Mutations in a nanobody against RsfS

The target was ribosomal silencing factor RsfS from Peptoclostridium: MNDEIRSLVKTIYESIDDKLGEDIKILNLSGLSPIADYFVIATAGSDRQAKAIVKEIEDNLAKRGVFARGREGLASAAWILLDFGDIIVHIFKGEERKFYDLERIWKDAKDEKIENL

The starting nanobody, numbered sequentially rather than by an antibody scheme, was: QVQLQESGGGLVQAGGSLRLSCAASGSSFIIIAMDWDRQAPGKQRELVATINNGGDTRYADSVKGRFTISRDNAKNTVYLQMNSLKPEDTAVYYCNALTSDIFGIVSQYWGQGTQVTVSS

In silico complex, binder last:
Amino acid sequence: MNDEIRSLVKTIYESIDDKLGEDIKILNLSGLSPIADYFVIATAGSDRQAKAIVKEIEDNLAKRGVFARGREGLASAAWILLDFGDIIVHIFKGEERKFYDLERIWKDAKDEKIENL
Amino acid sequence: QVQLQESGGGLVQAGGSLRLSCAASGSSFIIIAMDWDRQAPGKQRELVATINNGGDTRYADSVKGRFTISRDNAKNTVYLQMNSLKPEDTAVYYCNALTSDIFGIVSQYWGQGTQVTVSS
């Protein structure tokens, strides 16, 4: 496992947690996707909180010279996607996470625990 | 790339029905969800109906009980059955799809839109 990628995932997790993002899940896609190694998925309770989470992630990764290759507001901005290449971050507002259910679509991915990073 | 082709729009009298279709084609992708949105003249685009990968649906309050979204997975096609149409339903209806490719990239694609006009 690339230690730099795992360290970045940990930074993303901590950034989300610092802004009180909920139900943070890390999916390990190694062996399933030839490009993306991890999804990081979290829930925000409001638009303001979602924006704060995104800013925190981007600011902390920028300190390490890592920048999003793309940012998208999906489903009328109720779902924010940050593309860091090997790591894709999904911030869902409220109940949108259960509706889109990426976790079911990618059910074969390993649910990675933060302590294993 | 995913391409979306809408059909089924037209002119209908109030109280009538129309069925819109949106066919998705292109490279191999997983469809996460498909939506119908509409935009009336001088108004902002609004979500009308959504169907997710598992077949669960959501509707705008203004169309609940009158519109039904459904999906034919074999054809990668989503339908919007519009019953009890009102002049207020007059708009350009847009299909859009959220997809995930084999690399885990999520993308959104839009159709060109189809006009629905409801007359008194």

Every structure and binding effect described here is a computational prediction, not a measurement.

Round 1 combined p.Arg58Tyr in CDR2 with p.Leu98Ile in CDR3, and predicted binding came out weaker than for the starting design. Neither version had a reliable placement on the target, so contacts could not explain the difference. The starting sequence remained the working design.

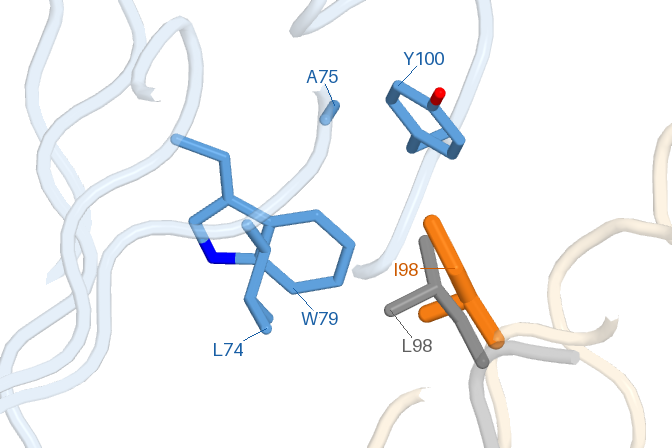
The p.Leu98Ile site near target Leu74, Ala75, Trp79 and Tyr100, with the old side chain gray, the new one orange and target residues blue. Throughout, dashed lines are the polar contacts of just the one model drawn; the text goes by what most predictions agree on, which may be fewer bonds.

Round 2 tried p.Asn53Arg in CDR2, which was predicted to roughly match the working design. A short amide became a long, positively charged side chain, but the binding mode stayed uncertain. The mutation was not kept.

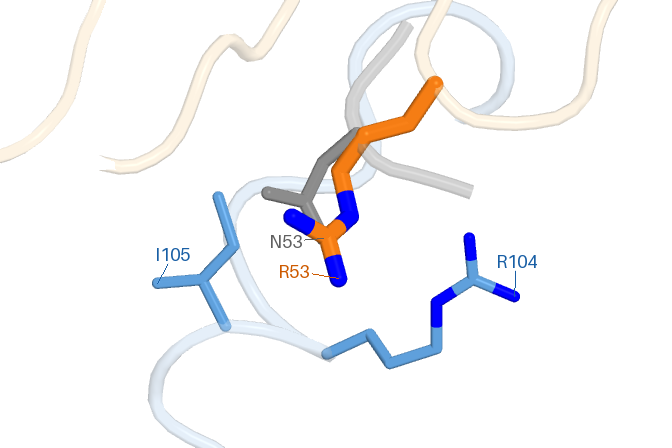
The p.Asn53Arg site near target Arg104 and Ile105.

In round 3, p.Ser100Thr and p.Ile102Asp, both in CDR3, made predicted binding stronger. The nanobody now took a well-defined position, with Thr100 grazing target Ile105 and Trp106, and Asp102 grazing target Leu32, Ser33, Pro34 and Trp106. Such light contacts explained little, though an added branch and a switch from hydrocarbon to carboxylate may have changed the loop's preferred shape. Both mutations entered the working design, their contributions unseparated.

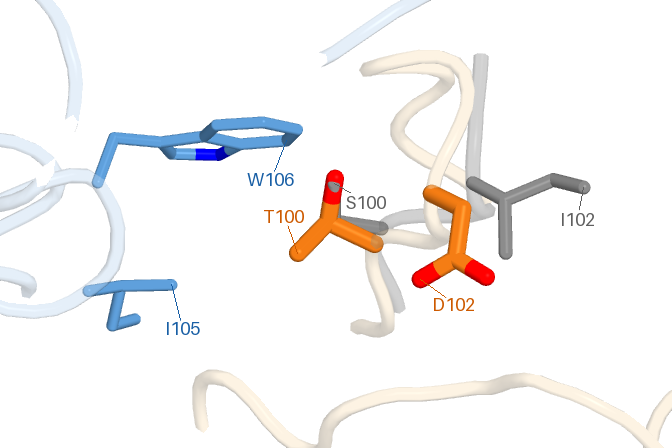
The p.Ser100Thr and p.Ile102Asp sites with target Ile105 and Trp106.

Round 4 gave reason to expect that p.Val106Thr in CDR3 would weaken binding. The binder's valine had packed against Trp79 and Leu81 on the target's strands, whereas the threonine variant had no dependable placement. Threonine has nearly the same shape but swaps a methyl for a hydroxyl, which was probably costly to bury on this nonpolar patch. Valine stayed.

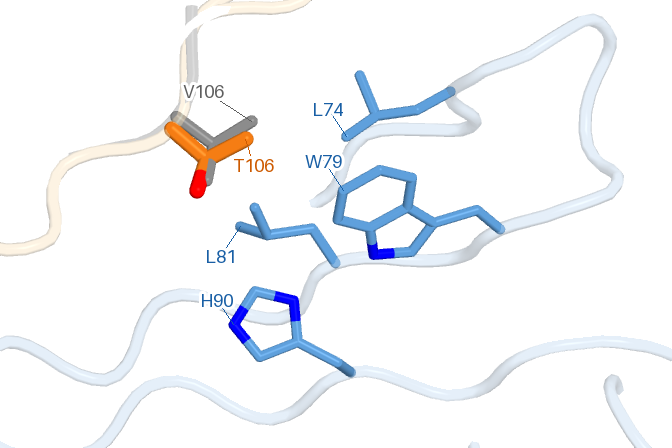
The p.Val106Thr site with target Leu74, Trp79, Leu81 and His90.

With p.Thr100Val and p.Phe103Asp in CDR3, round 5 came out weaker in predicted binding. Binder Thr100 had only brushed the target, while Phe103 had packed on target Pro34 and Ile35 and made a backbone hydrogen bond to Ser33. With a hydroxyl and an aromatic ring both removed, the complex was no longer well defined. The pair was dropped.

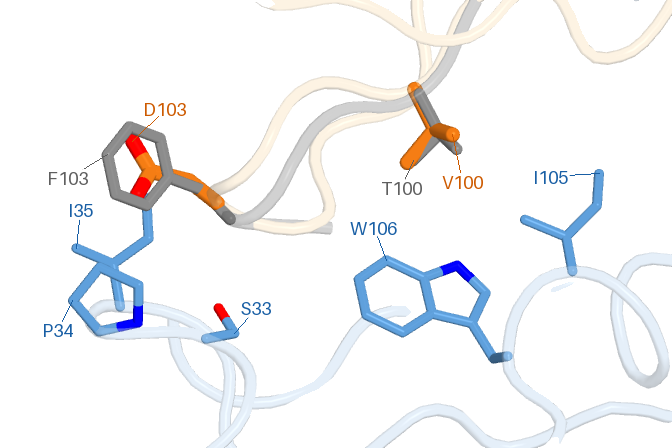
The p.Thr100Val and p.Phe103Asp sites with target Ser33, Pro34, Ile35, Ile105 and Trp106.

Round 6 paired p.Gly54Asp with p.Arg58Tyr in CDR2 and left the working design as by far the better predicted binder. Binder Gly54 had just reached target Arg104, and Arg58 had formed a salt bridge with target Glu96 while lying against Phe99. The variant could not be placed reliably. Tyrosine cannot supply that positive charge, and aspartate may have restricted a turn that needed glycine's flexibility. Neither was kept.

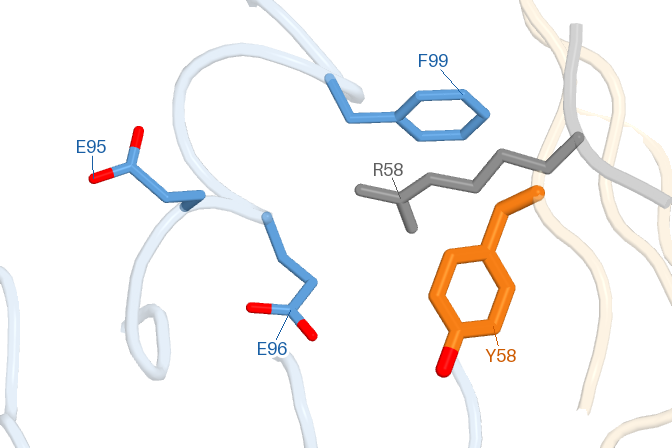
The p.Arg58Tyr site with target Glu95, Glu96 and Phe99.

In round 7, p.Phe103Asp alone made essentially no difference to predicted binding and was not adopted. Aspartate preserved the backbone hydrogen bond to target Ser33 and the packing on Pro34 and Ile35, so the ring appeared dispensable. This suggested that the loss in round 5 came from p.Thr100Val or from the combination.

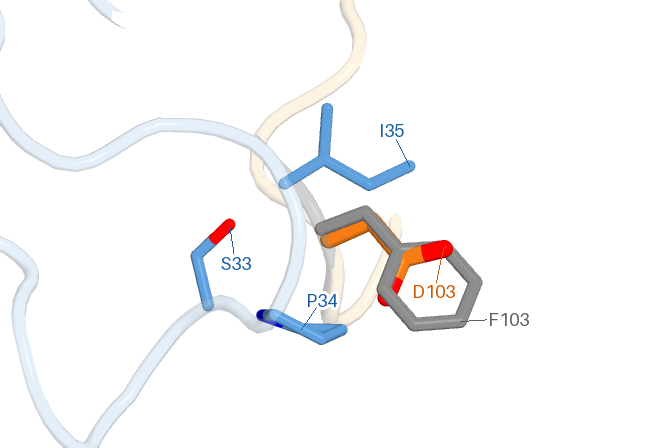
The p.Phe103Asp site with target Ser33, Pro34 and Ile35.

For round 8, there was reason to expect that p.Ile105Val in CDR3 would neither strengthen nor weaken binding. The binder's isoleucine had no consistent target contact, and valine only skimmed target Ile35. Losing one carbon seemed to matter little in this arrangement, and isoleucine stayed.

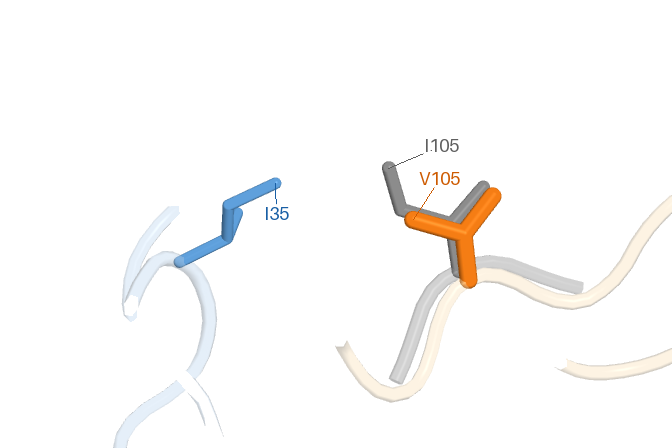
The p.Ile105Val site with target Ile35.

With p.Phe103Tyr and p.Gly104His in CDR3, round 9 came out far stronger in predicted binding. Binder Tyr103 still packed on target Pro34 and Ile35, although the backbone hydrogen bond to Ser33 disappeared. Binder Gly104 had only grazed target Ser33, Phe39, Ile88 and Trp106, whereas His104 packed against Leu29, Phe39 and Trp106 and hydrogen-bonded to Asp108. Elsewhere, binder Asn53 stopped packing on target Arg104. A ring with polar nitrogens plausibly suited this partly nonpolar, partly acidic site, but neither mutation was tested alone. Both joined the working design.

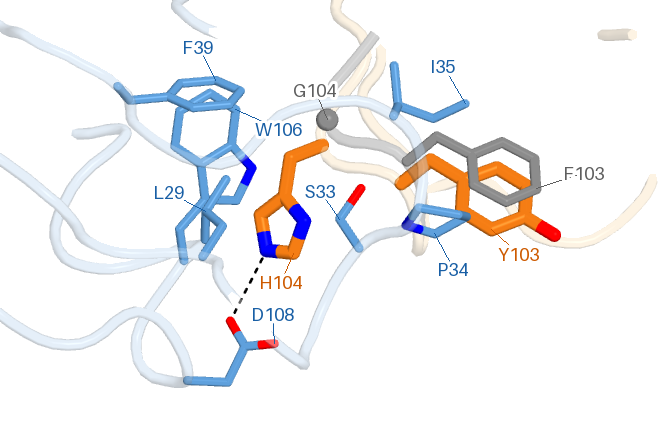
The p.Phe103Tyr and p.Gly104His sites with target Leu29, Ser33, Pro34, Ile35, Phe39, Trp106 and Asp108.

Round 10 introduced p.Ile30Tyr in CDR1 and p.Arg58Lys in CDR2, and the working design remained the better predicted binder. Binder Tyr30 packed on target Ile105, which isoleucine had scarcely reached, while binder Asn53 lost its packing there. Lys58 retained both the salt bridge to target Glu96 and the contact with Phe99. Tyrosine may simply have displaced a useful contact, or lysine may have been a poorer partner than arginine's flat charged group. The pair was discarded.

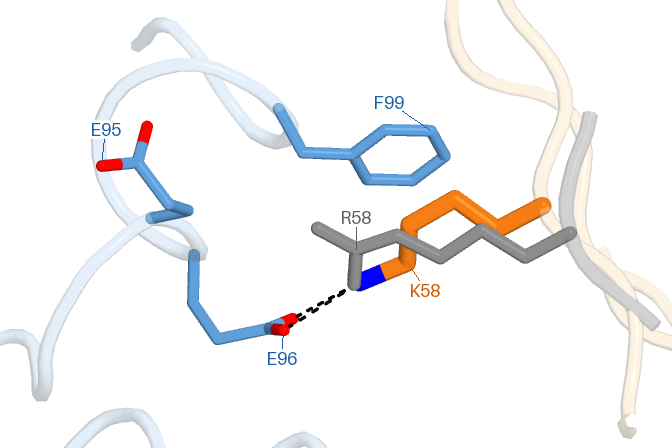
The p.Arg58Lys site with target Glu95, Glu96 and Phe99.

In round 11, p.Arg58Pro in CDR2 and p.Leu98Phe in CDR3 made predicted binding much weaker. Binder Arg58 had engaged target Glu96 and Phe99, and Leu98 had rested on target Leu74, Trp79 and Tyr100, but the variant had no settled position. Proline removed the charge and could have distorted the backbone, while phenylalanine may have been too bulky. Neither was carried forward.

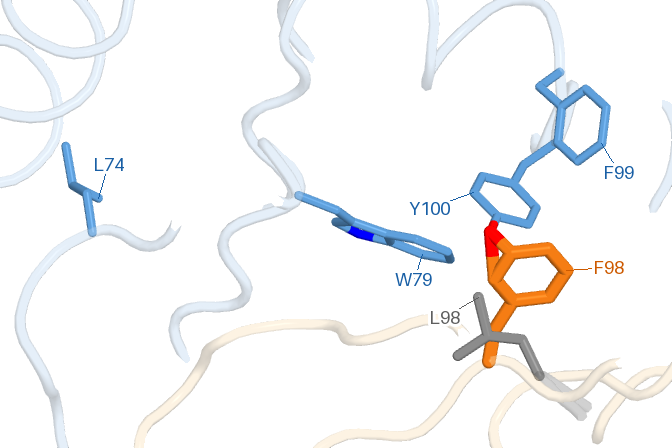
The p.Leu98Phe site with target Leu74, Trp79, Phe99 and Tyr100.

Round 12 gave reason to expect weaker binding from p.Ile32Leu in CDR1 together with p.Tyr103Leu in CDR3. Binder Ile32 had packed on target Trp79, Tyr100, Leu102 and Ile105, and leucine, branched farther from the backbone, no longer packed on Tyr100. Binder Leu103 recovered the backbone hydrogen bond to target Ser33 and kept Pro34 but lost Ile35. Either gap could have mattered, and the working design was unchanged.

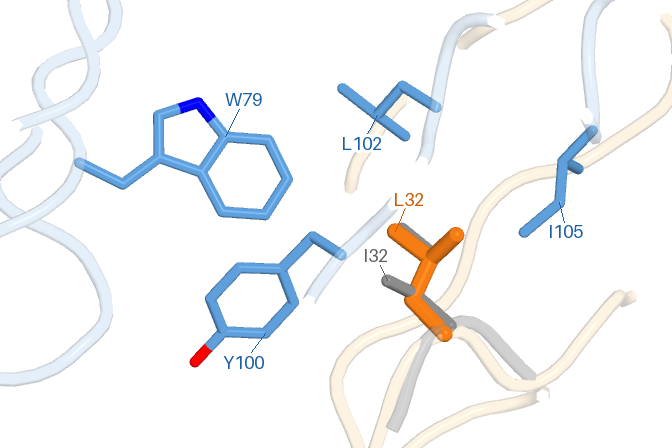
The p.Ile32Leu site with target Trp79, Tyr100, Leu102 and Ile105.

With p.Ile32Leu and p.Tyr103Asn, round 13 came out weaker in predicted binding. Binder Leu32 again missed target Tyr100, and Asn103 merely brushed target Ser33 and Ile35, although binder Ile30 gained packing on target Ile105. The repeated loss suggested that position 32 needed isoleucine's shape, but both rounds had also removed the tyrosine at 103. This pair was set aside.

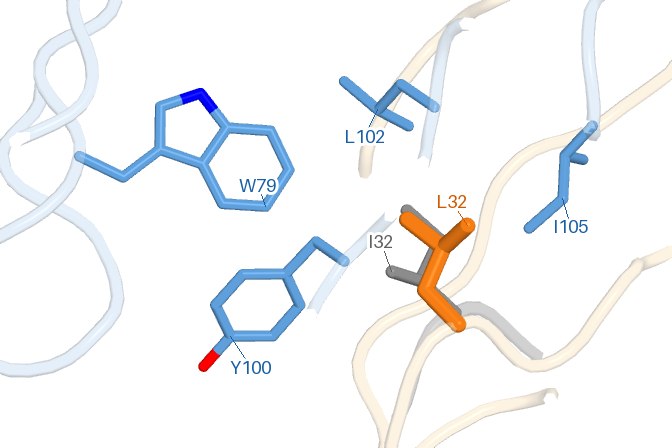
The p.Ile32Leu site alongside target Trp79, Tyr100, Leu102 and Ile105.

Round 14 combined p.Asn52Tyr in CDR2 with p.Leu98Phe, leaving the working design a much better predicted binder than the variant. Binder Asn52 had packed on target Phe99 and hydrogen-bonded to its backbone, and Leu98 had sat on the patch around target Trp79. With large rings at both positions, no reliable complex emerged. Crowding was a plausible cause at either site, and both mutations were dropped.

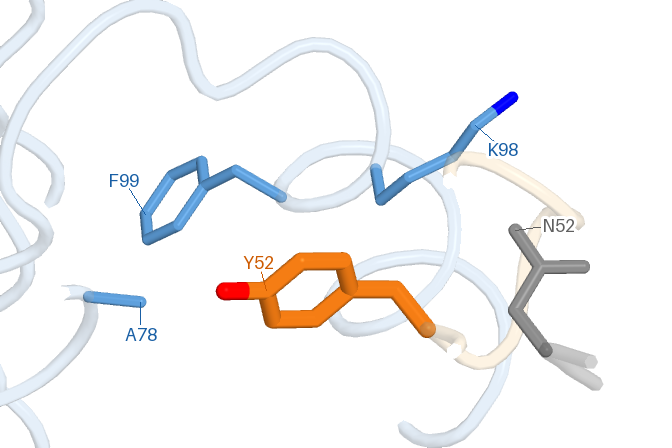
The p.Asn52Tyr site with target Ala78, Lys98 and Phe99.

In round 15, p.Asn53Gln and p.Arg58Met in CDR2 made predicted binding far weaker. Binder Gln53 kept the packing on target Ile105 but lost asparagine's hydrogen bond to Arg104. Met58 still lay against target Phe99 but could not form the salt bridge with Glu96. Binder Asp56 gained packing on Phe99, which apparently did not make up for the missing polar interactions. Asparagine and arginine stayed.

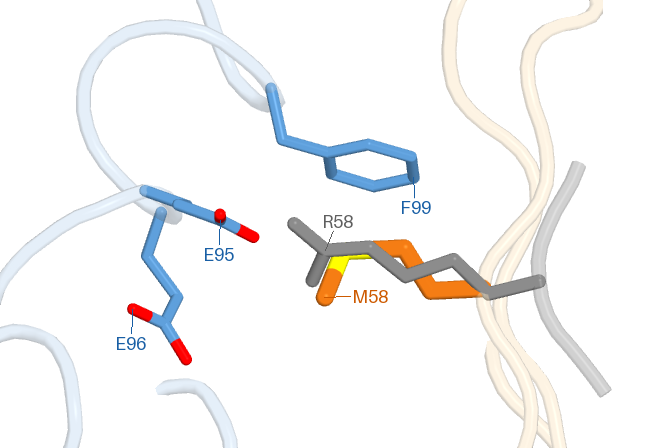
The p.Arg58Met site with target Glu95, Glu96 and Phe99.

Round 16 gave reason to expect that p.Asn52Ser in CDR2 would strengthen binding. Serine gave up the hydrogen bond to the backbone of target Phe99 but still packed on that residue, and binder Asp56 now did too. The smaller side chain may have let the loop fit more closely around the ring. The mutation entered the working design.

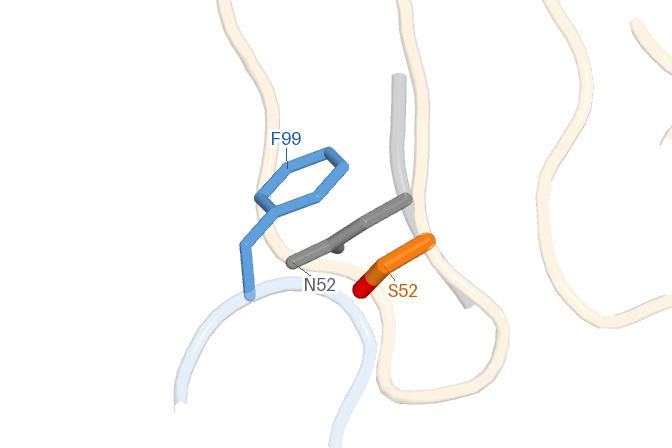
The p.Asn52Ser site with target Phe99.

With p.Asp101Glu in CDR3, round 17 came out far weaker in predicted binding. Both acids only grazed target Ile35, but neighbouring binder Asp102 lost its packing on target Pro34. That small change hardly explained so large an effect, and the extra methylene may have disturbed the loop's shape. Aspartate stayed.

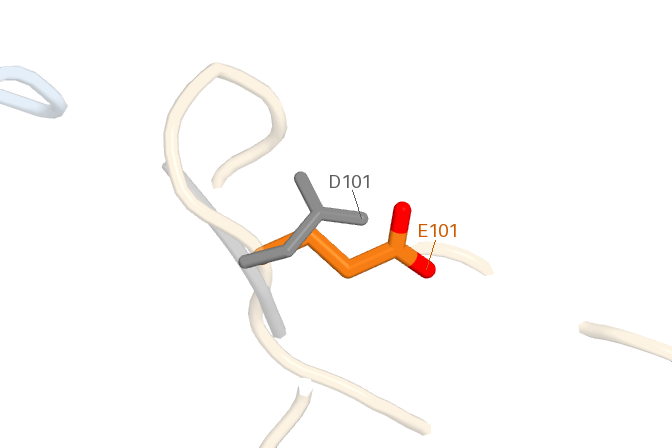
The p.Asp101Glu site, with no target residue close enough to be drawn.

The best design overall was that of round 16, carrying p.Asn52Ser, p.Ser100Thr, p.Ile102Asp, p.Phe103Tyr and p.Gly104His. It had a confidently modelled interface and was predicted to bind far better than the start: QVQLQESGGGLVQAGGSLRLSCAASGSSFIIIAMDWDRQAPGKQRELVATISNGGDTRYADSVKGRFTISRDNAKNTVYLQMNSLKPEDTAVYYCNALTTDDYHIVSQYWGQGTQVTVSS

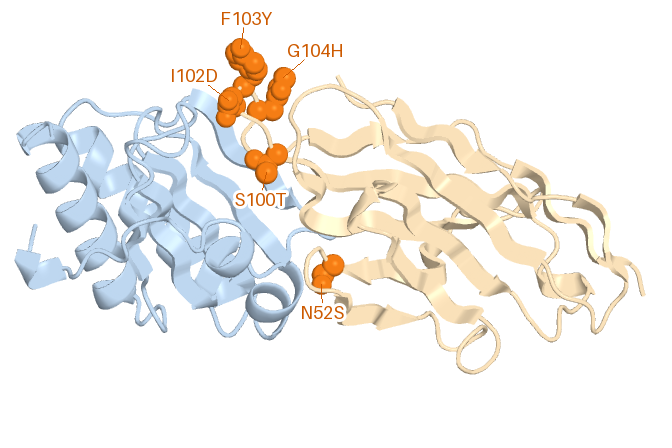
The whole final complex, with the target pale blue, the binder pale orange and side chains that differ from the start as orange spheres.

The predictions favored covering the target's nonpolar surface around Trp79 with aliphatic side chains. In the final model, binder Ile32 packed on target Trp79, Tyr100 and Ile105, Ala33 on Tyr100, Leu98 on Trp79, and Val106 on Leu74 and Trp79. Binder Ile105, previously without a steady contact, lay against target Ile35, Leu81, Asp83 and Ile88.

On the target's helical side, they favored surrounding Phe99 with compact binder residues, Thr50, Ser52 and Asp56, together with Arg58, which also paired with target Glu96. Binder Asn53 supplied a short amide that hydrogen-bonded to target Arg104 and packed on Ile105. In CDR3, they favored Thr100, Asp101, Asp102 against target Pro34, and the Tyr103 and His104 pair, although that pair's earlier contacts were not evident in the final model.

The clearest changes to avoid were a hydroxyl at binder position 106 and a longer acid at 101. On evidence from paired mutations only, the predictions also disfavored replacing Arg58, putting large rings at 52 or 98, and exchanging Ile32 for leucine.